# A Helical Minibinder for a Rieske Domain-Containing Protein

A loop tyrosine distinguished this site on a Rieske domain-containing protein from Bacteroidales. Helices 2 and 3 of an 89-residue minibinder both rested against it. All structures and outcomes here were computed rather than measured, so every effect on binding is a prediction.

Target sequence: MRAKIAKLLVIAASFFLPSSCGEDEPEIVPDVPVHIEFYLNEPFYNNITVPMGAVKIPNEGYNNNGIIVFRLNQEEIVAFDATCPQHIAVNASVALDENGSGTATCPHCHTVYYFYNNGYPTKGYKLKSYQVSFRGDLVGIYN

Starting binder: SLEQDYQEFQQEVLQLMQQEELPPETIIEIMMLFNGFFKQMYQEMQQSSGKRKRLAKKYYNEARKLLKRYVKKRQRDMRRARRRQEQQQ

That tyrosine was the target's Tyr116. The site also offered a nonpolar stretch from Val50 to Met52 and a polar loop carrying Gln74 and Glu75. Each candidate introduced swaps into the reference, meaning the best binder so far, initially the starting design.

## 1. Phe38Val and Val71Glu

Relative to the reference, Phe38Val and Val71Glu made a far poorer predicted binder. Phe38, on helix 2, had covered the target's Val50 and Pro51, while Val71, on helix 3, had met its Tyr116. The candidate could not be placed reliably, so lost nonpolar contact and a partly buried charge were only possible causes.

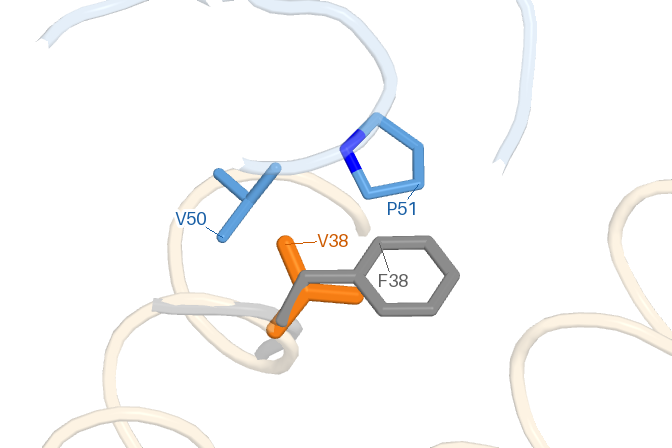
Phe38Val laid onto the reference pose, with the old side chain gray, the new one orange, and target Val50 and Pro51 blue. Only one of the repeated predictions is pictured each time, with dashes for its possible hydrogen bonds; only those that persist from model to model count as bonds in the text.

## 2. Ile27Val and Phe38Ile

With Ile27Val and Phe38Ile, the binder was predicted to hold the target far less tightly. Ile27, on helix 2, had lain against the target's Tyr114 and Tyr116. Both swaps kept nonpolar character but removed bulk, perhaps loosening two patches at once. No dependable pose emerged to confirm this.

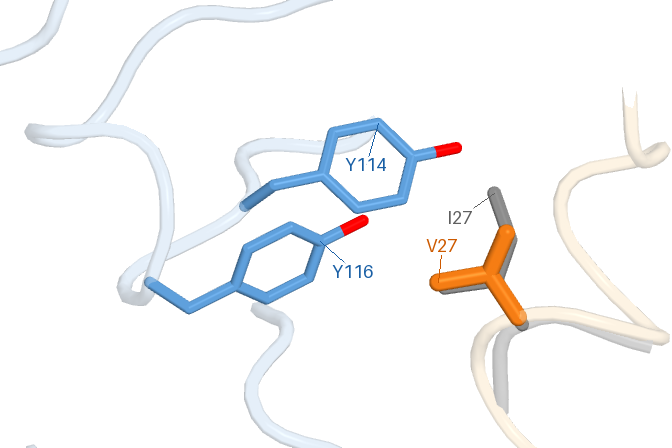
Ile27Val overlaid on the reference pose beside target Tyr114 and Tyr116.

## 3. Phe38His and Leu67Ile

The Phe38His and Leu67Ile candidate had much lower computed affinity than the reference. Leu67, on helix 3, had touched the target's Met52. Isoleucine branches closer to the backbone and histidine is more polar than phenylalanine, so either could have disturbed packing, but the new contacts remained uncertain.

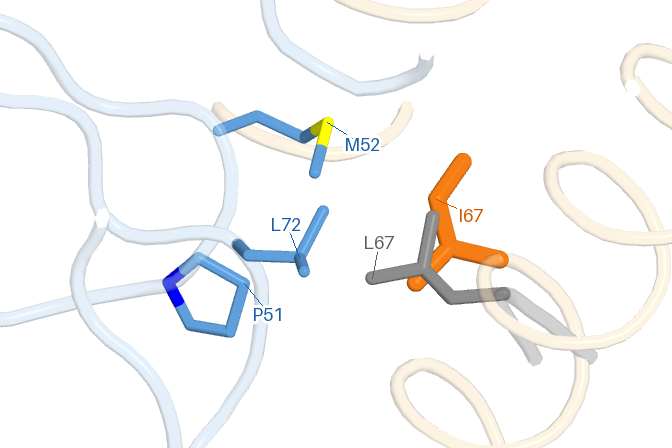
Leu67Ile overlaid on the reference pose near target Pro51, Met52 and Leu72.

## 4. Ile28Gln and Asn35Arg

Compared with the reference, Ile28Gln and Asn35Arg gave a much weaker modelled binder. On helix 2, Ile28 had contacted the target's Ser101, and Asn35 had hydrogen-bonded to its Pro51 backbone while touching Met52 and Gly100. The model found no convincing arrangement, and neither swap could be blamed alone.

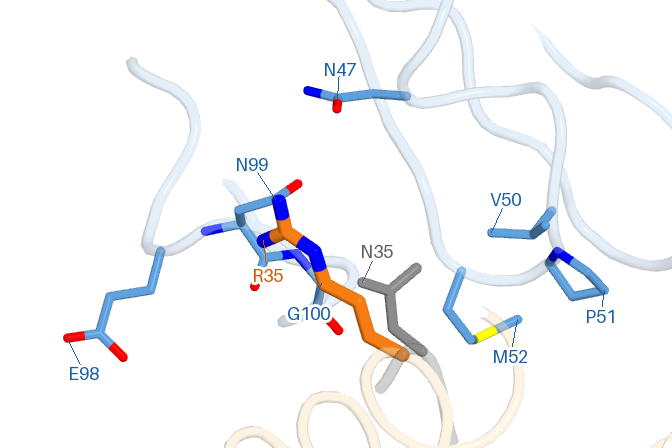
Asn35Arg overlaid on the reference pose among target Pro51, Met52 and Gly100.

## 5. Phe38Leu and Tyr42Phe

With Phe38Leu and Tyr42Phe, the binder was expected to bind far more weakly. The original rings, a turn apart on helix 2, had shared the target's Val50. The swaps removed one ring and the other's hydroxyl, but without a trustworthy pose the effect of each was unclear.

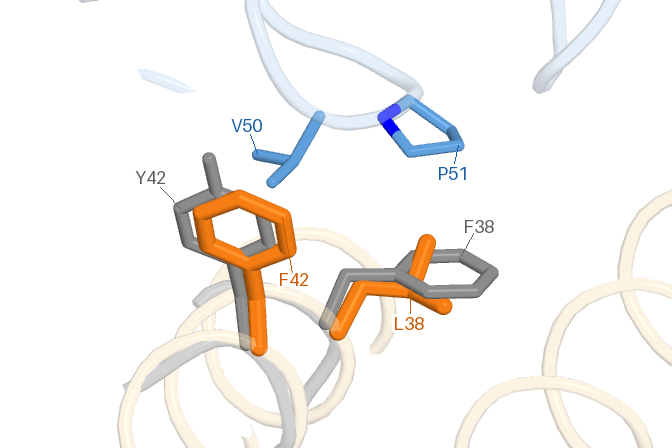
Phe38Leu and Tyr42Phe overlaid on the reference pose at target Val50 and Pro51.

## 6. Met31Ile and Asn35Arg

The candidate carrying Met31Ile and Asn35Arg fell far below the reference in predicted affinity. Met31, on helix 2, had reached the target's Met52, Ser101 and Tyr116. A branched residue there, with a long arginine one turn away, may have fitted poorly, although no settled pose showed this.

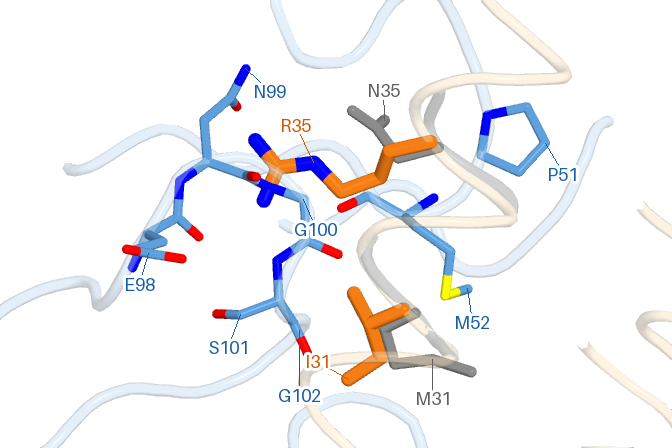
Met31Ile and Asn35Arg overlaid on the reference pose near target Met52, Gly100 and Ser101.

## 7. Phe38Val and Tyr42Phe

Against the reference, Phe38Val and Tyr42Phe produced a far poorer computed binder. Its placement was again unresolved. Every candidate so far lacking Phe38 had fared badly, suggesting that the starting design relied on its contact with target Val50 and Pro51, though each had carried a second swap.

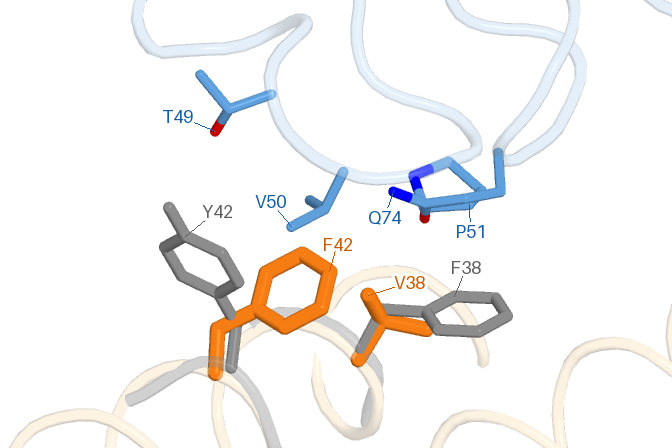
Phe38Val and Tyr42Phe overlaid on the reference pose beside target Thr49, Val50 and Pro51.

## 8. Lys39Arg and Arg74Val

With Lys39Arg and Arg74Val, the binder was predicted to bind far more tightly. Arg39, on helix 2, only grazed the target's Val50 and Asn99, as lysine had. Val74, on helix 3, kept the contact with target Tyr116, while the binder's Ile28 and Met78 gained contacts with target Thr103 and Tyr114, respectively. A compact nonpolar group may have suited the Tyr116 ring better than a long charged one, but the swaps were not tested separately. Both were carried into the new reference.

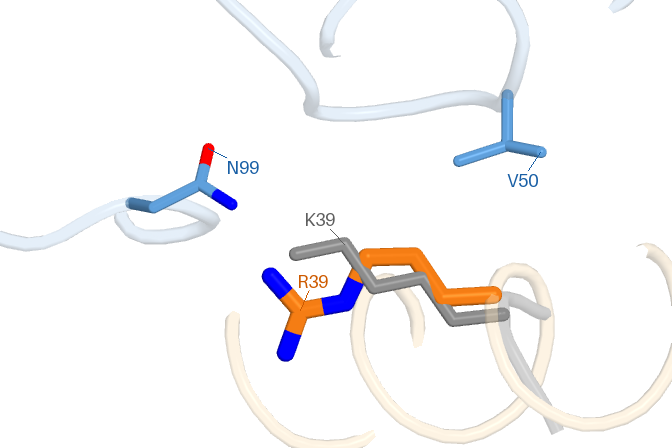
Lys39Arg beside target Val50 and Asn99.

## 9. Phe38Thr and Arg82His

The Phe38Thr and Arg82His candidate roughly matched the reference in modelled affinity and was not kept. Thr38 scarcely reached the target's Val50 and Pro51. On helix 3, His82 retained contact with target Tyr120 and Gly124 but lost arginine's salt bridge to Glu25 and hydrogen bond to Pro121. New bonds from binder Arg39 to the target's Asn46 and Asn47 backbone may have compensated. Phe38 thus appeared dispensable in this setting.

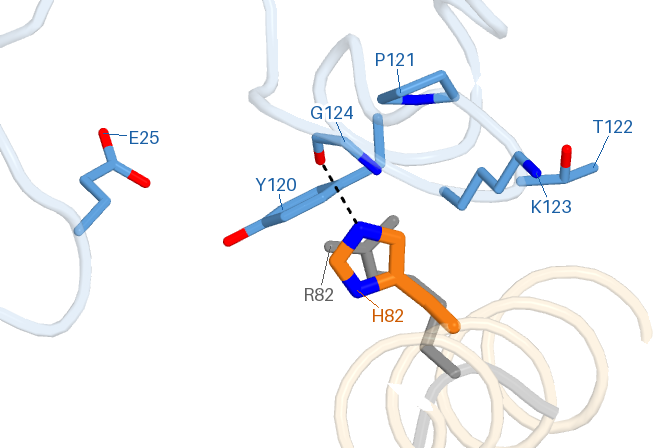
Arg82His with target Glu25, Tyr120, Pro121 and Gly124.

## 10. Met32His and Val71Trp

Relative to the reference, Met32His and Val71Trp made an equivalent predicted binder. On helix 2, His32 hydrogen-bonded to the target's Asn99 backbone, replacing a main-chain bond to Gly100. Trp71 pressed against target Met52, Leu72 and Tyr116, which valine had only brushed, and bonded to the Leu72 backbone. Lost contacts elsewhere, including those with target Thr103 and Tyr114, may have offset these gains. The reference stood.

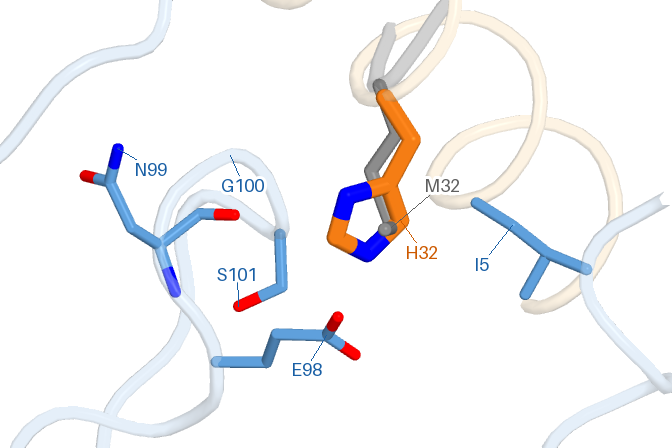
Met32His near target Glu98 through Ser101, with the old binder laid onto the new pose.

## 11. Met31Ala and Arg64Asp

With Met31Ala and Arg64Asp, the binder was computed to bind more tightly. Ala31 gave up the target's Met52, kept Tyr116 and touched Ser101. On helix 3, Asp64 gained a hydrogen bond to the target's Gln74 backbone, but exchanged a salt bridge with Glu75 for a nearby like charge. Binder Asn61 replaced Tyr60 in bonding to Gln74, and binder Ile27 and Lys68 reached target Tyr114 and Asn73, respectively. Shorter side chains perhaps let the helices settle more favorably, although neither swap could be credited alone. This candidate became the reference.

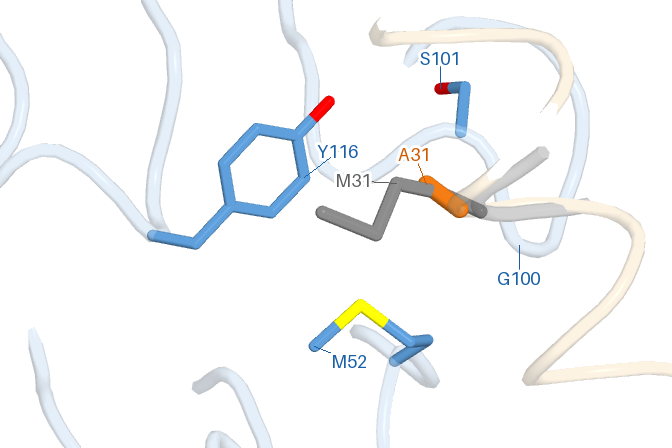
Met31Ala among target Met52, Gly100, Ser101 and Tyr116.

## 12. Asn35Phe and Lys68Leu

The Asn35Phe and Lys68Leu candidate was expected to bind about as tightly as the reference. Phe35 lost the bond to the target's Pro51 backbone but spread onto Val50, Gly53 and Asn99. Leu68, on helix 3, surrendered lysine's contact with target Asn73 and salt bridge to Glu75. Broader packing may have balanced the polar losses, and neither swap was retained.

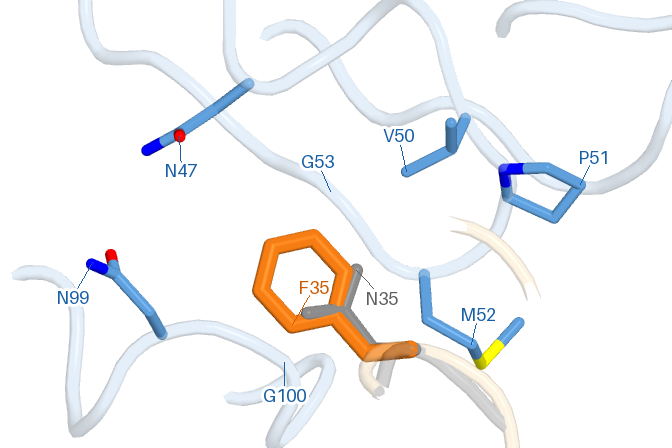
Asn35Phe among target Val50, Met52, Gly53 and Asn99.

## 13. Tyr70Phe and Val71Ile

Compared with the reference, Tyr70Phe and Val71Ile gave a binder of similar modelled strength, which was set aside. Both helix 3 positions lost touch with the target's Tyr116, though Tyr70 had only skimmed it. Ile71 still met target Leu72, so these conservative swaps probably preserved enough nonpolar contact.

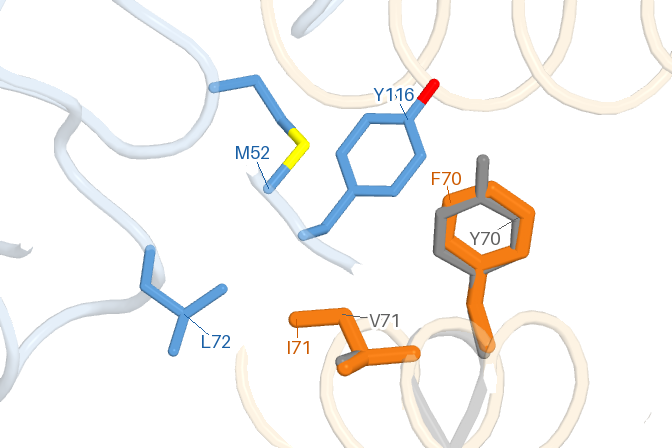
Tyr70Phe and Val71Ile near target Met52, Leu72 and Tyr116.

## 14. Asp64Asn and Arg82Gln

With Asp64Asn and Arg82Gln, predicted binding was about as tight as before. Neutral Asn64 kept the bond to the target's Gln74 backbone and added one to Glu75. Gln82, however, lost arginine's bonds to the target's Pro121 and Gly124 backbone and hardly reached Tyr120. Relief of charge repulsion may have cancelled against that loss. The reference was unchanged.

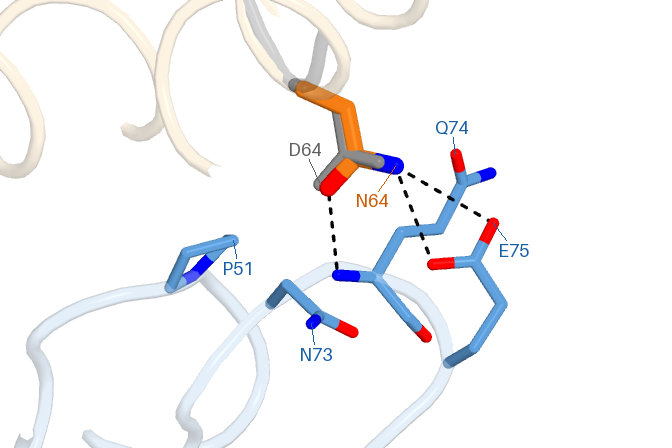
Asp64Asn beside target Asn73, Gln74 and Glu75.

## 15. Asn35Arg and Met78Phe

The candidate with Asn35Arg and Met78Phe was about level with the reference in computed affinity and was not adopted. Arg35 bonded to the target backbone at Asn47 and Val50 as well as Pro51. Phe78, on helix 3, added target Tyr120 and Pro121 to methionine's contacts. Binder Met32 lost its hold on target Gly100 and Ser101, a possible counterweight. Set beside candidates 4 and 6, this suggested that tolerance of Arg35 depended on the surrounding sequence.

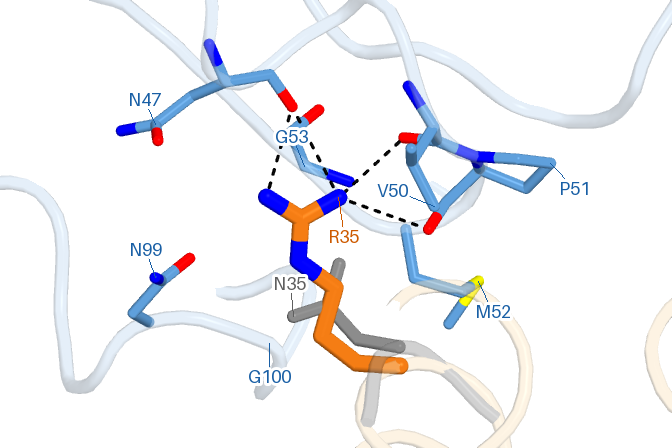
Asn35Arg with target Asn47, Val50, Pro51 and Met52.

## 16. Leu67Thr and Val71Gln

Against the reference, Leu67Thr and Val71Gln made a comparable predicted binder, and neither was carried forward. Thr67 largely lost leucine's packing against the target's Pro51, Met52 and Asn73. Gln71 bonded to the target's Leu72 backbone and, along with binder Phe34 and Tyr70, took up contact with Met52, plausibly covering for the leucine.

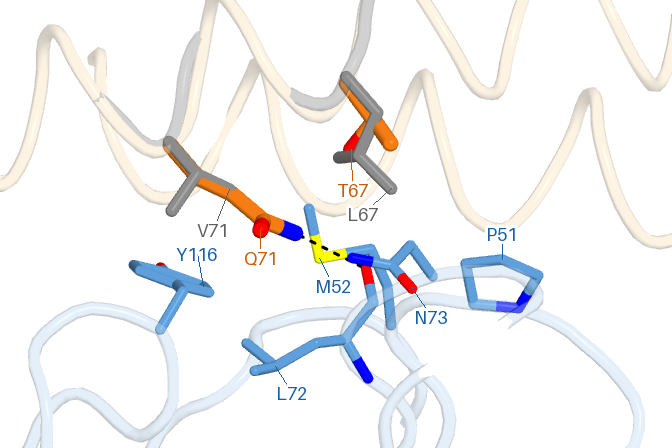
Leu67Thr and Val71Gln among target Met52, Leu72, Asn73 and Tyr116.

## 17. Asn35Tyr and Asp64Glu

With Asn35Tyr and Asp64Glu, the binder was expected to hold the target about as tightly as the reference did. Tyr35 traded the bond to target Pro51 for one to Asn47 and packed more widely. Glu64 reproduced aspartate's contacts with target Gln74 and stayed near Glu75. The exchanges seemed to balance, and the reference remained.

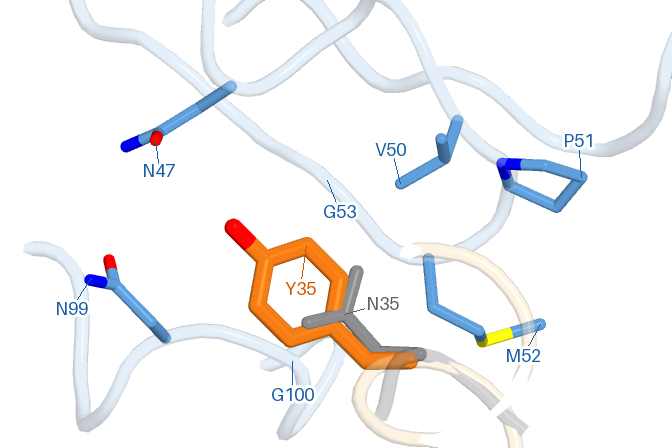
Asn35Tyr among target Asn47, Val50, Met52 and Asn99.

## The final design and its site

The best design overall was candidate 11, which carried Met31Ala, Lys39Arg, Arg64Asp and Arg74Val. Its interface was modelled with confidence, and its predicted binding far exceeded that of the start.

Final binder: SLEQDYQEFQQEVLQLMQQEELPPETIIEIAMLFNGFFRQMYQEMQQSSGKRKRLAKKYYNEADKLLKRYVKKVQRDMRRARRRQEQQQ

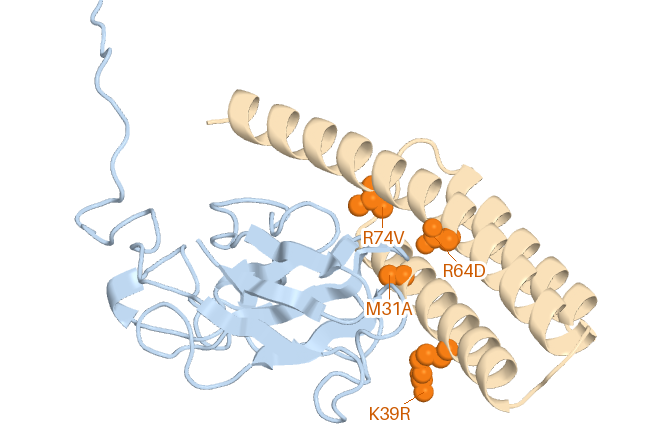
The final complex, with the target pale blue, the binder pale orange, and side chains that differ from the start as orange spheres.

The predictions favored nonpolar side chains around the target's Tyr114 and Tyr116: binder Ile27, Ile28 and Met78, with compact Ala31, Val71 and Val74. Binder Phe38, Tyr42 and Leu67 covered the target's Val50 to Met52 stretch. Hydrogen bonds to the target backbone came from the main chain of binder Met32 and from polar Asn35, Asp64, Gln75 and Arg82.

In the improved designs, binder positions 35 and 71 accepted larger aromatic or polar residues, and position 64 an acid or an amide, but extra contacts alone did not ensure better predicted binding. The predictions argued against replacing Phe38 together with another contact residue in a weak interface, and against pairing Arg35 with Gln28 or Ile31 there. Although all the evidence came from paired swaps, they favored arginine at 39 and short side chains at 31, 64 and 74.